# Reading a Binder Interface, One Mutation at a Time

The target is 2-iminobutanoate/2-iminopropanoate deaminase from Actinomycetes, an enzyme of a family that clears reactive imine intermediates. The binder is a minibinder of 87 residues. Every structure and every outcome here is computed, not measured in a laboratory, so each effect is a prediction and not an experimental finding.

Target sequence: MSTELIRLGNALDHGNLPLSAAVRMGGTVHTAGILPIDPSTGEVVGETIEEQARIALSNLDTILRGAGSSLDRVGIVRVYLADIVADLDGFNSVYAEFFARHHPARYALGVALAFPSLKVELQAVASSDSQQ

Starting binder sequence: SDLEYARAFPIGDKPFAILTLKDGDAIMARAEKPDDASASVSTDDYDVDVEFEKDKDGRVDADIVLRNKKTGKESTAEVKGNDVTIR

Modelled complex:
Amino acid sequence: MSTELIRLGNALDHGNLPLSAAVRMGGTVHTAGILPIDPSTGEVVGETIEEQARIALSNLDTILRGAGSSLDRVGIVRVYLADIVADLDGFNSVYAEFFARHHPARYALGVALAFPSLKVELQAVASSDSQQ
Amino acid sequence: SDLEYARAFPIGDKPFAILTLKDGDAIMARAEKPDDASASVSTDDYDVDVEFEKDKDGRVDADIVLRNKKTGKESTAEVKGNDVTIR
């Protein structure tokens, strides 16, 4: 079994921190924490939970595709909301759009996030093909 | 193609497109105003042009051209809701 680090060369790698956007182990991809950021600048995009959810879920798909996977192959989604009471319904409305045809296991928790502007952070586990 | 995938959707009332490149890089093209029909982005390696169209439900369609500055290769995507055609 090998561990392959998935580094994209953009802000989804989290810059100078000692982590990768994802790792592939035994045909399974595990992502780092996924933020609603512009991949080129690292800036948070979106003011509402719906807007941030669209960006974060798009970034998830970008990372997965960089790892030989996609949203259609996700087994587990972990959702972290800065204000779960206020934002769970708005998050779920966008989530349902992205996972309309494929329904992974999931949980959602209310937690403190690293910056005041963040409303959501994601993590996912997906199946993946071997490196091409 | 240099493109792996693409998505288009509104953020607020402004059209956005997100391009995933085969090397795992990503480019975000943003309309500046809600009724803008286009956006352009230039990076060190690529030029991107996007033409947007909103449908009656507010969903965003996009025609995307990615030009590789080093190779001259042109890659395109047509985004219609969740359906994407990449060349």
């Amino acid at each position: 079994m090998s561990t392959e680090l998935i580094r994209l060369g953009n802000a989804l790698d989290h810059g100078n921190l000692p982590l990768s956007a994802a790792v592939r182990m035994g045909g399974t991809v595990h992502t780092a924490g996924i933020l609603p950021i512009d991949p080129s600048t690292g800036e948070v995009v979106g003011e509402t939970i719906e807007e941030q959810a669209r960006i974060a879920l798009s970034n998830l798909d970008t990372i997965l595709r960089g790892a030989g996977s996609s949203l259609d192959r996700v087994g587990i989604v972990r959702v972290y909301l800065a204000d779960i009471v206020a934002d769970l319904d708005g998050f779920n409305s966008v989530y349902a759009e992205f996972f309309a045809r494929h329904h992974p296991a999931r949980y959602a928790l209310g937690v403190a996030l690293a910056f005041p502007s963040l409303k959501v952070e994601l993590q996912a586990v997906a199946s993946s093909d071997s490196q091409q | 193609s240099d493109l792996e995938y693409a998505r288009a959707f509104p953020i607020g009332d402004k059209p956005f497109a997100i391009l995933t490149l085969k090397d795992g890089d990503a480019i975000m093209a943003r309309a500046e105003k809600p009724d803008d029909a286009s956006a352009s982005v230039s990076t060190d390696d690529y030029d991107v042009d996007v033409e947007f169209e909103k449908d009656k439900d507010g969903r965003v369609d996009a025609d995307i051209v990615l030009r590789n500055k080093k190779t001259g290769k042109e890659s395109t995507a047509e985004v219609k809701g969740n359906d994407v055609t990449i060349r």

The starting design lays its first three strands and nearby loops against the target. The binding site combines a helical surface, including target residues E51, R54, I55, S58, D61, T62 and R65, with loops that contribute N10, D38, P39 and V45.

At one end, binder E4 and Y5 rest on target R65. Next comes binder R7, which pairs its charge with target D61, touches target F98 and lies near the like-charged R65. Binder F9 and I11 cover the helix around target R54 and I55, and the backbone of binder G12 hydrogen-bonds to target E51. From strand 2, binder F16 meets target V45 and T20 hydrogen-bonds to T62. Strand 3 adds D25 in a hydrogen bond with target N10, A26 against P39, M28 against D38, V45 and I55, and R30 in a salt bridge with D38.

A mutation is written as old residue, position, new residue, so R30K replaces the binder's arginine at position 30 with lysine. Each mutant is built from the incumbent, the best design so far, and compared with it.

## 1. R30K

Binder R30 sits on strand 3. What happens if it becomes lysine, another positively charged residue?

Result: The predicted effect is neutral, and the incumbent stays. In the incumbent, R30 forms a salt bridge with target D38. K30 keeps the positive charge but makes no lasting contact with the target in the model. The likely inference is that this salt bridge contributes little to the predicted binding.

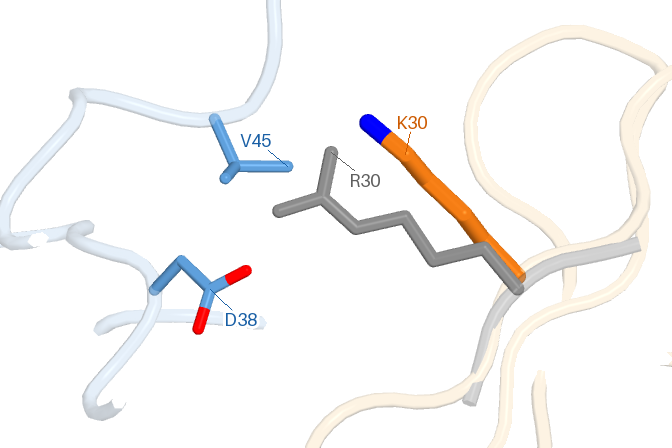
Close-up of R30K, with the old side chain gray, the new one orange and target residues D38 and V45 blue. In every panel, a dashed line is a polar contact in that particular model; the text goes by what most predictions agree on, which may be fewer bonds.

## 2. G12D/I18F/D25Q

Three mutations arrive together: one in the loop after strand 1, one on strand 2 and one on strand 3. Does the mutant improve on the incumbent?

Result: Yes, the predicted effect is positive, and this mutant becomes the incumbent. D12 keeps the backbone hydrogen bond to target E51. Where I18 only grazed target I55 and S58, F18 now lies against S58 and N59. Q25 gives up D25's hydrogen bond to target N10 and makes only slight contact with N10 and T62. Elsewhere, binder E4 gains a salt bridge with target R65 and F16 reaches I55, while I11 loses R54. The larger aromatic surface at position 18 may help, but the three mutations cannot be credited separately.

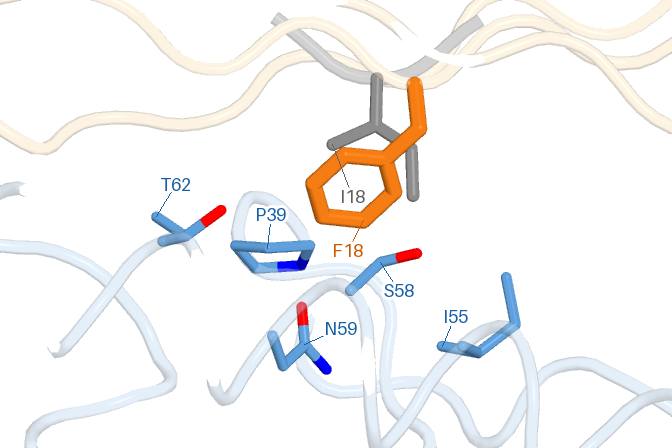
Close-up of I18F beside target residues P39, I55, S58, N59 and T62.

## 3. Q25M/M28F

Both mutations are on strand 3. Can it take a greasy methionine at 25 and an aromatic ring at 28?

Result: The predicted effect is strongly negative, so the incumbent stays. It has Q25 lightly touching target N10 and T62, and M28 resting on D38 and P39. The model finds no dependable placement for the mutant, so there are no new contacts to compare. One plausible inference is that a rigid ring fits less easily than flexible methionine at 28, but the pair does not show which mutation does the harm.

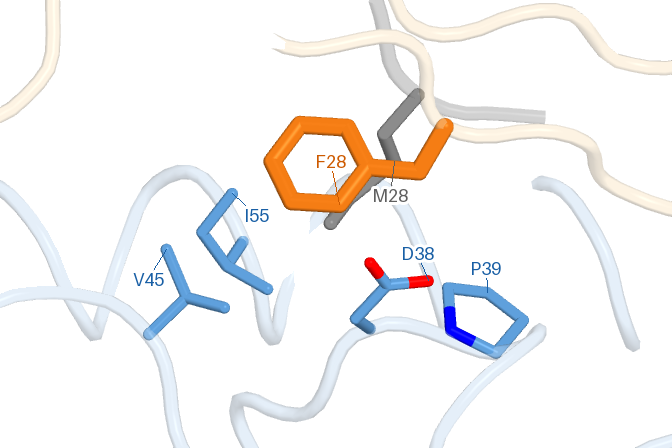
Close-up of M28F beside target residues D38, P39, V45 and I55.

## 4. F9W/Q25R

Binder F9 is on strand 1, facing the target helix. How does the design respond to a bigger aromatic there, with arginine at 25?

Result: The predicted effect is negative, and the incumbent stays. F9 covers target R54 and I55; W9 keeps R54 but loses I55. R25 only brushes T62, without Q25's slight contact with N10. Binder M28 does pick up I55, yet this does not rescue the mutant. Tryptophan's bulk may suit this spot poorly, though R25 could share the blame.

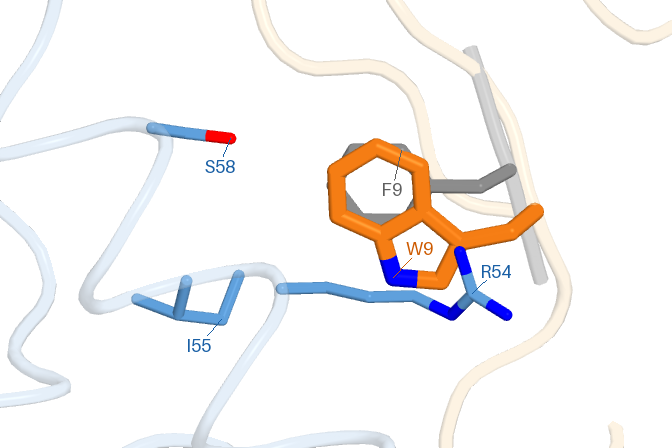
Close-up of F9W beside target residues R54, I55 and S58.

## 5. F9R/Q25N

The same two positions change again. What if position 9 carries a positive charge and position 25 a shorter amide?

Result: The predicted effect is strongly negative; the incumbent remains. The contacts at stake are F9's packing against target R54 and I55 and Q25's light touch on N10 and T62. The mutant has no trustworthy modelled position on the target, so its own contacts are unknown. A reasonable inference is that R9 suffers from sitting near target R54, which has the same charge, but N25 is not tested separately.

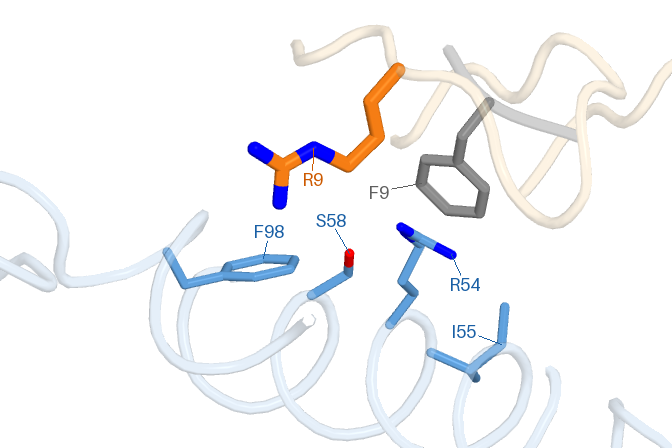
Close-up of F9R beside target residues R54, I55, S58 and F98.

## 6. F18T/Q25S/A26E

This mutant shortens two side chains, at 18 and 25, and puts a charged one at 26. Can the interface absorb all three?

Result: No, the predicted effect is strongly negative, and the incumbent stays. It relies on F18 against target S58 and N59, A26 against P39, and a faint contact from Q25. No settled arrangement emerges for the mutant. Threonine offers much less surface than phenylalanine, which may contribute, but the three mutations remain entangled.

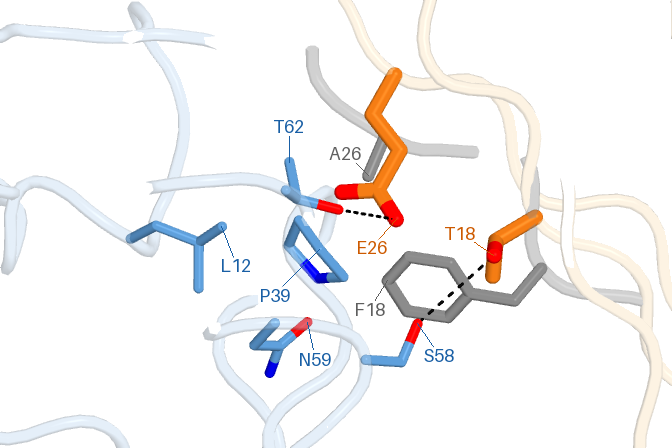
Close-up of A26E and F18T beside target residues L12, P39, S58, N59 and T62.

## 7. D13G/F18I/I64V

Position 18 returns to isoleucine, alongside changes in a loop and on strand 6. Does the incumbent need its phenylalanine?

Result: The predicted effect is negative, and the incumbent stays. F18 lies against target S58 and N59, whereas I18 only skims I55 and S58. D13's marginal contact with E51 disappears with glycine, and position 64 has no lasting target contact before or after. M28 gains I55. The lost aromatic surface at 18 is the likeliest reason, though the mutant does not isolate it.

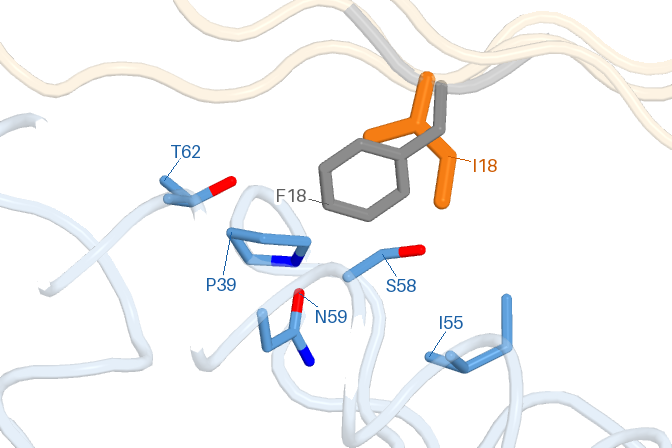
Close-up of F18I beside target residues P39, I55, S58, N59 and T62.

## 8. R7Y

Binder R7, on strand 1, has one opposite charge nearby and one like charge. What does swapping it for tyrosine do?

Result: The predicted effect is negative, and the incumbent stays. R7 makes a salt bridge with target D61, touches F98 and sits close to R65. Y7 replaces the salt bridge with a hydrogen bond to D61, keeps F98 and adds S58. It also removes the like charge near R65. The loss of the charge pair with D61 may outweigh these gains in this setting.

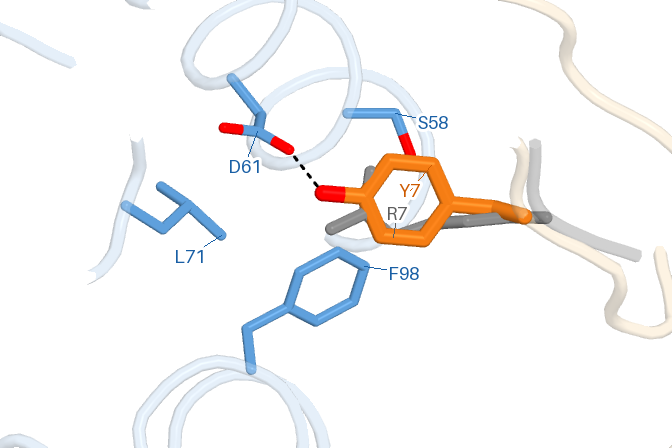
Close-up of R7Y beside target residues S58, D61, L71 and F98.

## 9. E4R/A26L

One mutation reverses a charge in the first loop; the other enlarges a small residue on strand 3. Is either welcome?

Result: Together they have a strongly negative predicted effect, and the incumbent stays. Its E4 both touches target R65 and forms a salt bridge with it, while A26 rests on P39. The mutant gets no reliable modelled placement. R4 would put like charge beside R65, a likely cause of trouble, but A26L may also matter.

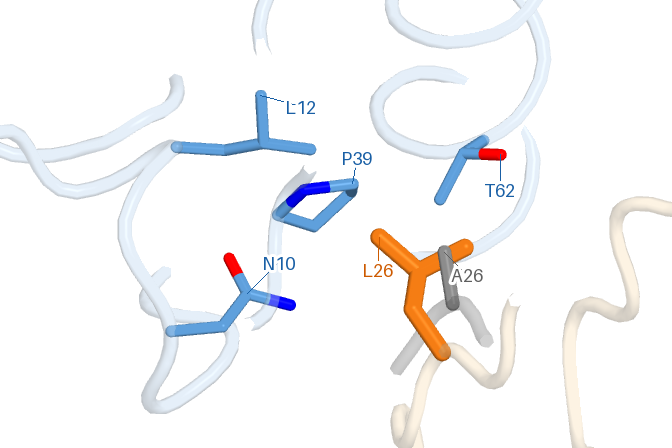
Close-up of A26L beside target residues N10, L12, P39 and T62.

## 10. R7Y/F9Y

R7Y comes back, now with a second tyrosine two residues along the same strand. Does the company change the answer?

Result: It does: the predicted effect is positive, and this mutant becomes the incumbent. Y7 makes the same contacts as before, with target S58, D61 and F98. Y9 keeps F9's packing on R54 and I55, and its side chain adds hydrogen bonds to S58 and to the backbone of R54. M28 also gains I55. Because R7Y alone is unfavorable in the same background, F9Y makes the difference beside Y7, plausibly by adding polar contacts without giving up the ring.

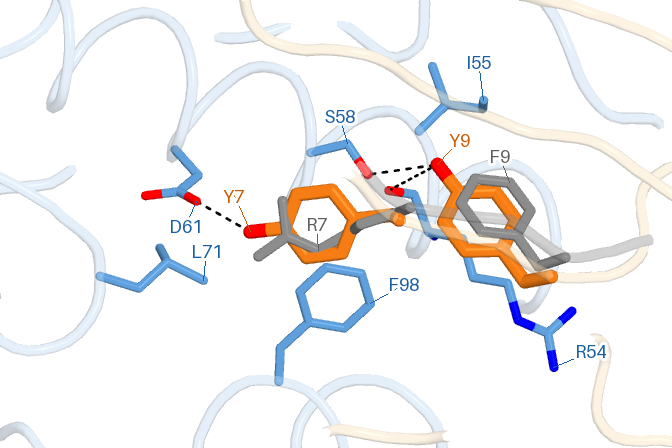
Close-up of R7Y and F9Y beside target residues R54, I55, S58, D61, L71 and F98.

## 11. Y5W/D13Y

Two loop positions receive larger aromatic side chains. Do they gain more of the target?

Result: The predicted effect is strongly negative, and the incumbent stays. Y5 packs against target R65, while D13 barely meets E51. With no credible placement for the mutant, the model shows no replacement contacts. Added bulk in the loops may be hard to accommodate, but which residue matters more is unresolved.

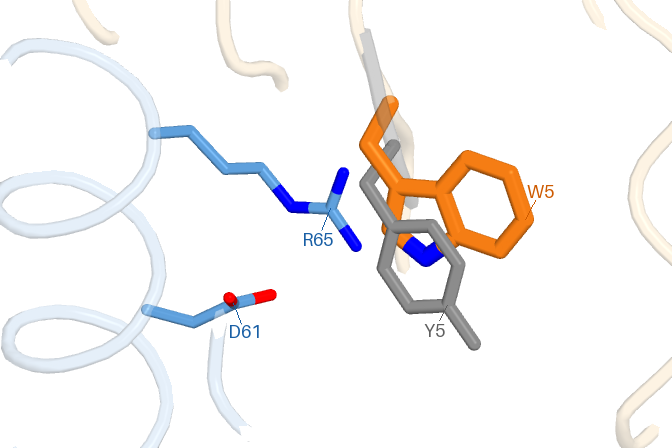
Close-up of Y5W beside target residues D61 and R65.

## 12. Y5D/Y9F/Q25F

This mutant puts an acid at 5, removes the hydroxyl at 9 and places a ring at 25. How much of the incumbent's polar network can be spared?

Result: The predicted effect is strongly negative; the incumbent stays. There, Y5 packs on target R65, Y9 bonds to S58 and to the backbone of R54, and Q25 now bonds to N10 and to the backbone of L8. The mutant has no dependable modelled pose. Phenylalanine's side chain cannot make such hydrogen bonds at 9 or 25, a likely part of the cost, although Y5D is also present.

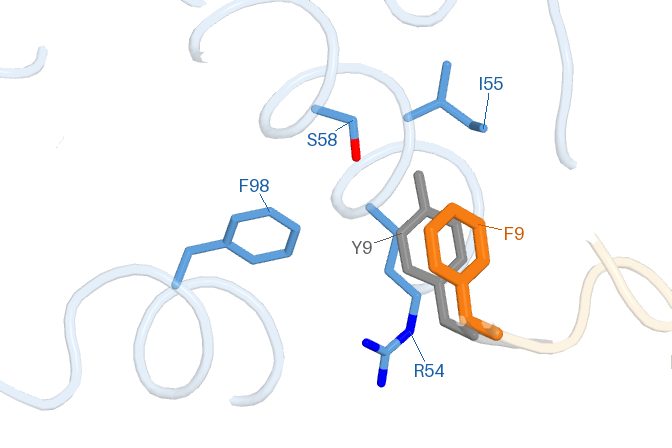
Close-up of Y9F beside target residues R54, I55, S58 and F98.

## 13. T20P

Binder T20 lies on strand 2. What follows when proline takes its place?

Result: The predicted effect is positive, and the mutant becomes the incumbent. This is a single mutation, so the gain belongs to it. Yet the contacts look poorer: T20 hydrogen-bonds to target T62 and packs on T62 and R65, while P20 only grazes both. A26 loses its packing on P39, and D12 no longer sits close to the like-charged E51. The contacts do not clearly explain the improvement.

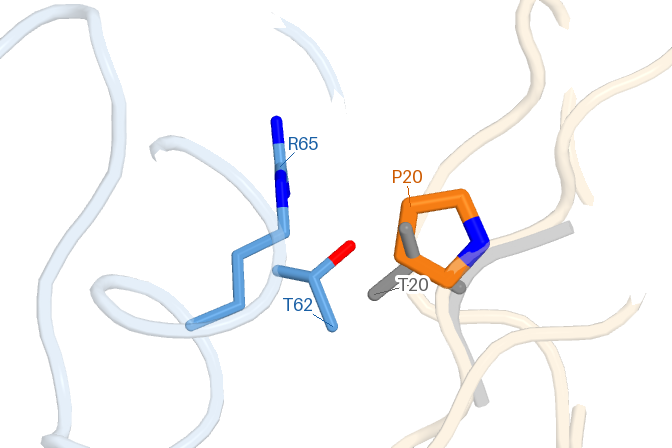
Close-up of T20P beside target residues T62 and R65.

## 14. I11Y/D13R/F18I

Here a strand residue grows, a loop residue changes charge and position 18 shrinks. Can the new incumbent tolerate the set?

Result: It cannot, by the model's account: the predicted effect is strongly negative, and the incumbent stays. I11 packs on target E51 and I55, D13 touches E51 faintly, and F18 covers P39, S58 and N59. The mutant's placement is too uncertain to read. Losing the ring at 18 may hurt, but I11Y and D13R are confounded with it.

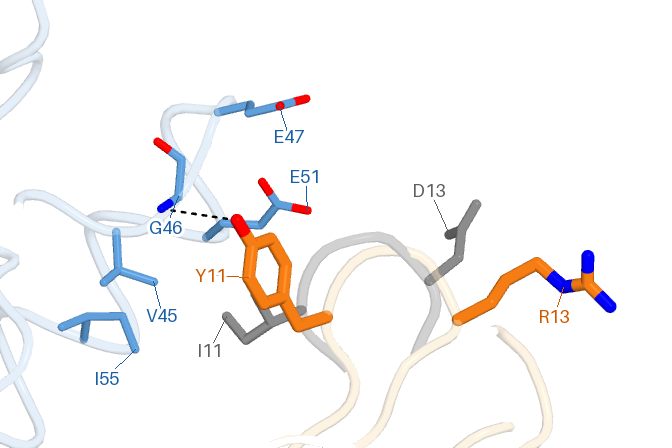
Close-up of I11Y and D13R beside target residues V45, G46, E47, E51 and I55.

## 15. Y9F/A26G

Y9 loses only its hydroxyl, and A26 only its methyl group. Are such small trims harmless?

Result: The predicted effect is strongly negative, and the incumbent stays. F9 still packs on target R54 and I55 but lacks Y9's hydrogen bonds to S58 and the R54 backbone. Binder P10 loses its packing and backbone hydrogen bond to R54, and Q25 loses its bond to the L8 backbone. G26 keeps A26's slight touches on P39 and T62, while P20 gains R65. The missing polar contacts at 9 are a likely factor, with A26G not excluded.

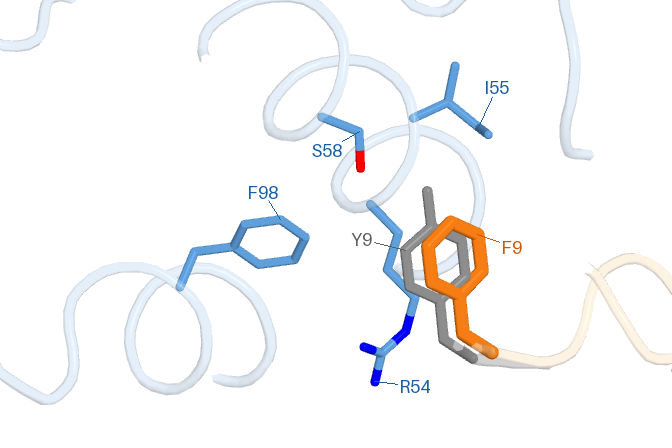
Close-up of Y9F beside target residues R54, I55, S58 and F98.

## 16. F18S/R30H

Position 18 becomes small and polar, while R30 becomes histidine. Does the incumbent hold up?

Result: The predicted effect is strongly negative, and the incumbent stays. F18 covers target P39, S58 and N59; R30 now only brushes V45. The model offers no secure placement for the mutant. Serine's much smaller surface is a plausible cause, since R30 has little contact to lose, but the two are not separated.

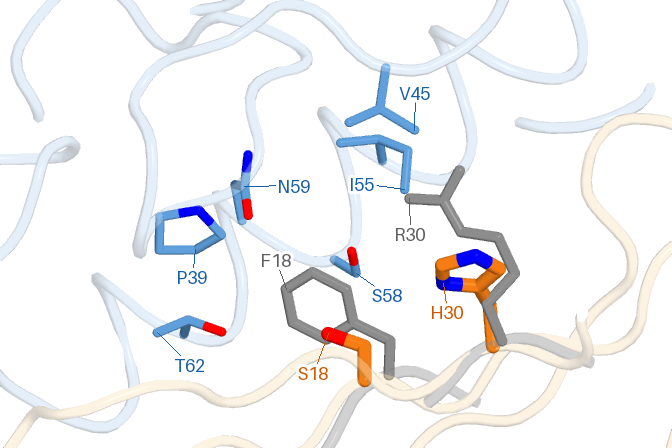
Close-up of F18S and R30H beside target residues P39, V45, I55, S58, N59 and T62.

## What this target wants from a binder

The overall best is the T20P mutant, which differs from the start by R7Y/F9Y/G12D/I18F/T20P/D25Q. Its predicted improvement over the starting design is large.

Final binder sequence: SDLEYAYAYPIDDKPFAFLPLKDGQAIMARAEKPDDASASVSTDDYDVDVEFEKDKDGRVDADIVLRNKKTGKESTAEVKGNDVTIR

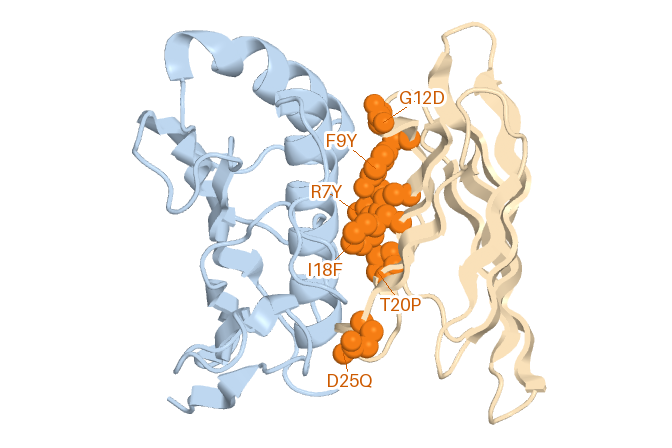
The whole final complex, with the target pale blue, the binder pale orange and the side chains that differ from the start shown as orange spheres.

The predictions favor an aromatic residue with a polar group at binder position 9: tyrosine covers target R54 and I55 while bonding to S58 and the R54 backbone. Tryptophan, arginine and a return to phenylalanine all fare worse, though always alongside other mutations. Tyrosine at 7 is favored with Y9, not with F9.

At 18, phenylalanine suits the patch around target P39, S58 and N59; mutants with isoleucine, threonine or serine there all lose ground, again in combinations. Glutamine at 25 can bond to target N10 and the L8 backbone, and no tested replacement for it is part of an improvement. Near target R65, the acid at 4 and tyrosine at 5 look worth keeping, and a positive charge at 4 looks risky.

The predictions also favor keeping I11 and M28 as flexible greasy contacts, and A26 small but not trimmed to glycine, with the caution that none was tested alone. Proline at 20 is favored for reasons the contacts leave open. Position 30 tolerates lysine, so it seems a poor place to seek large gains. Above all, the predictions favor matching shape and polarity together over adding bulk or charge for its own sake.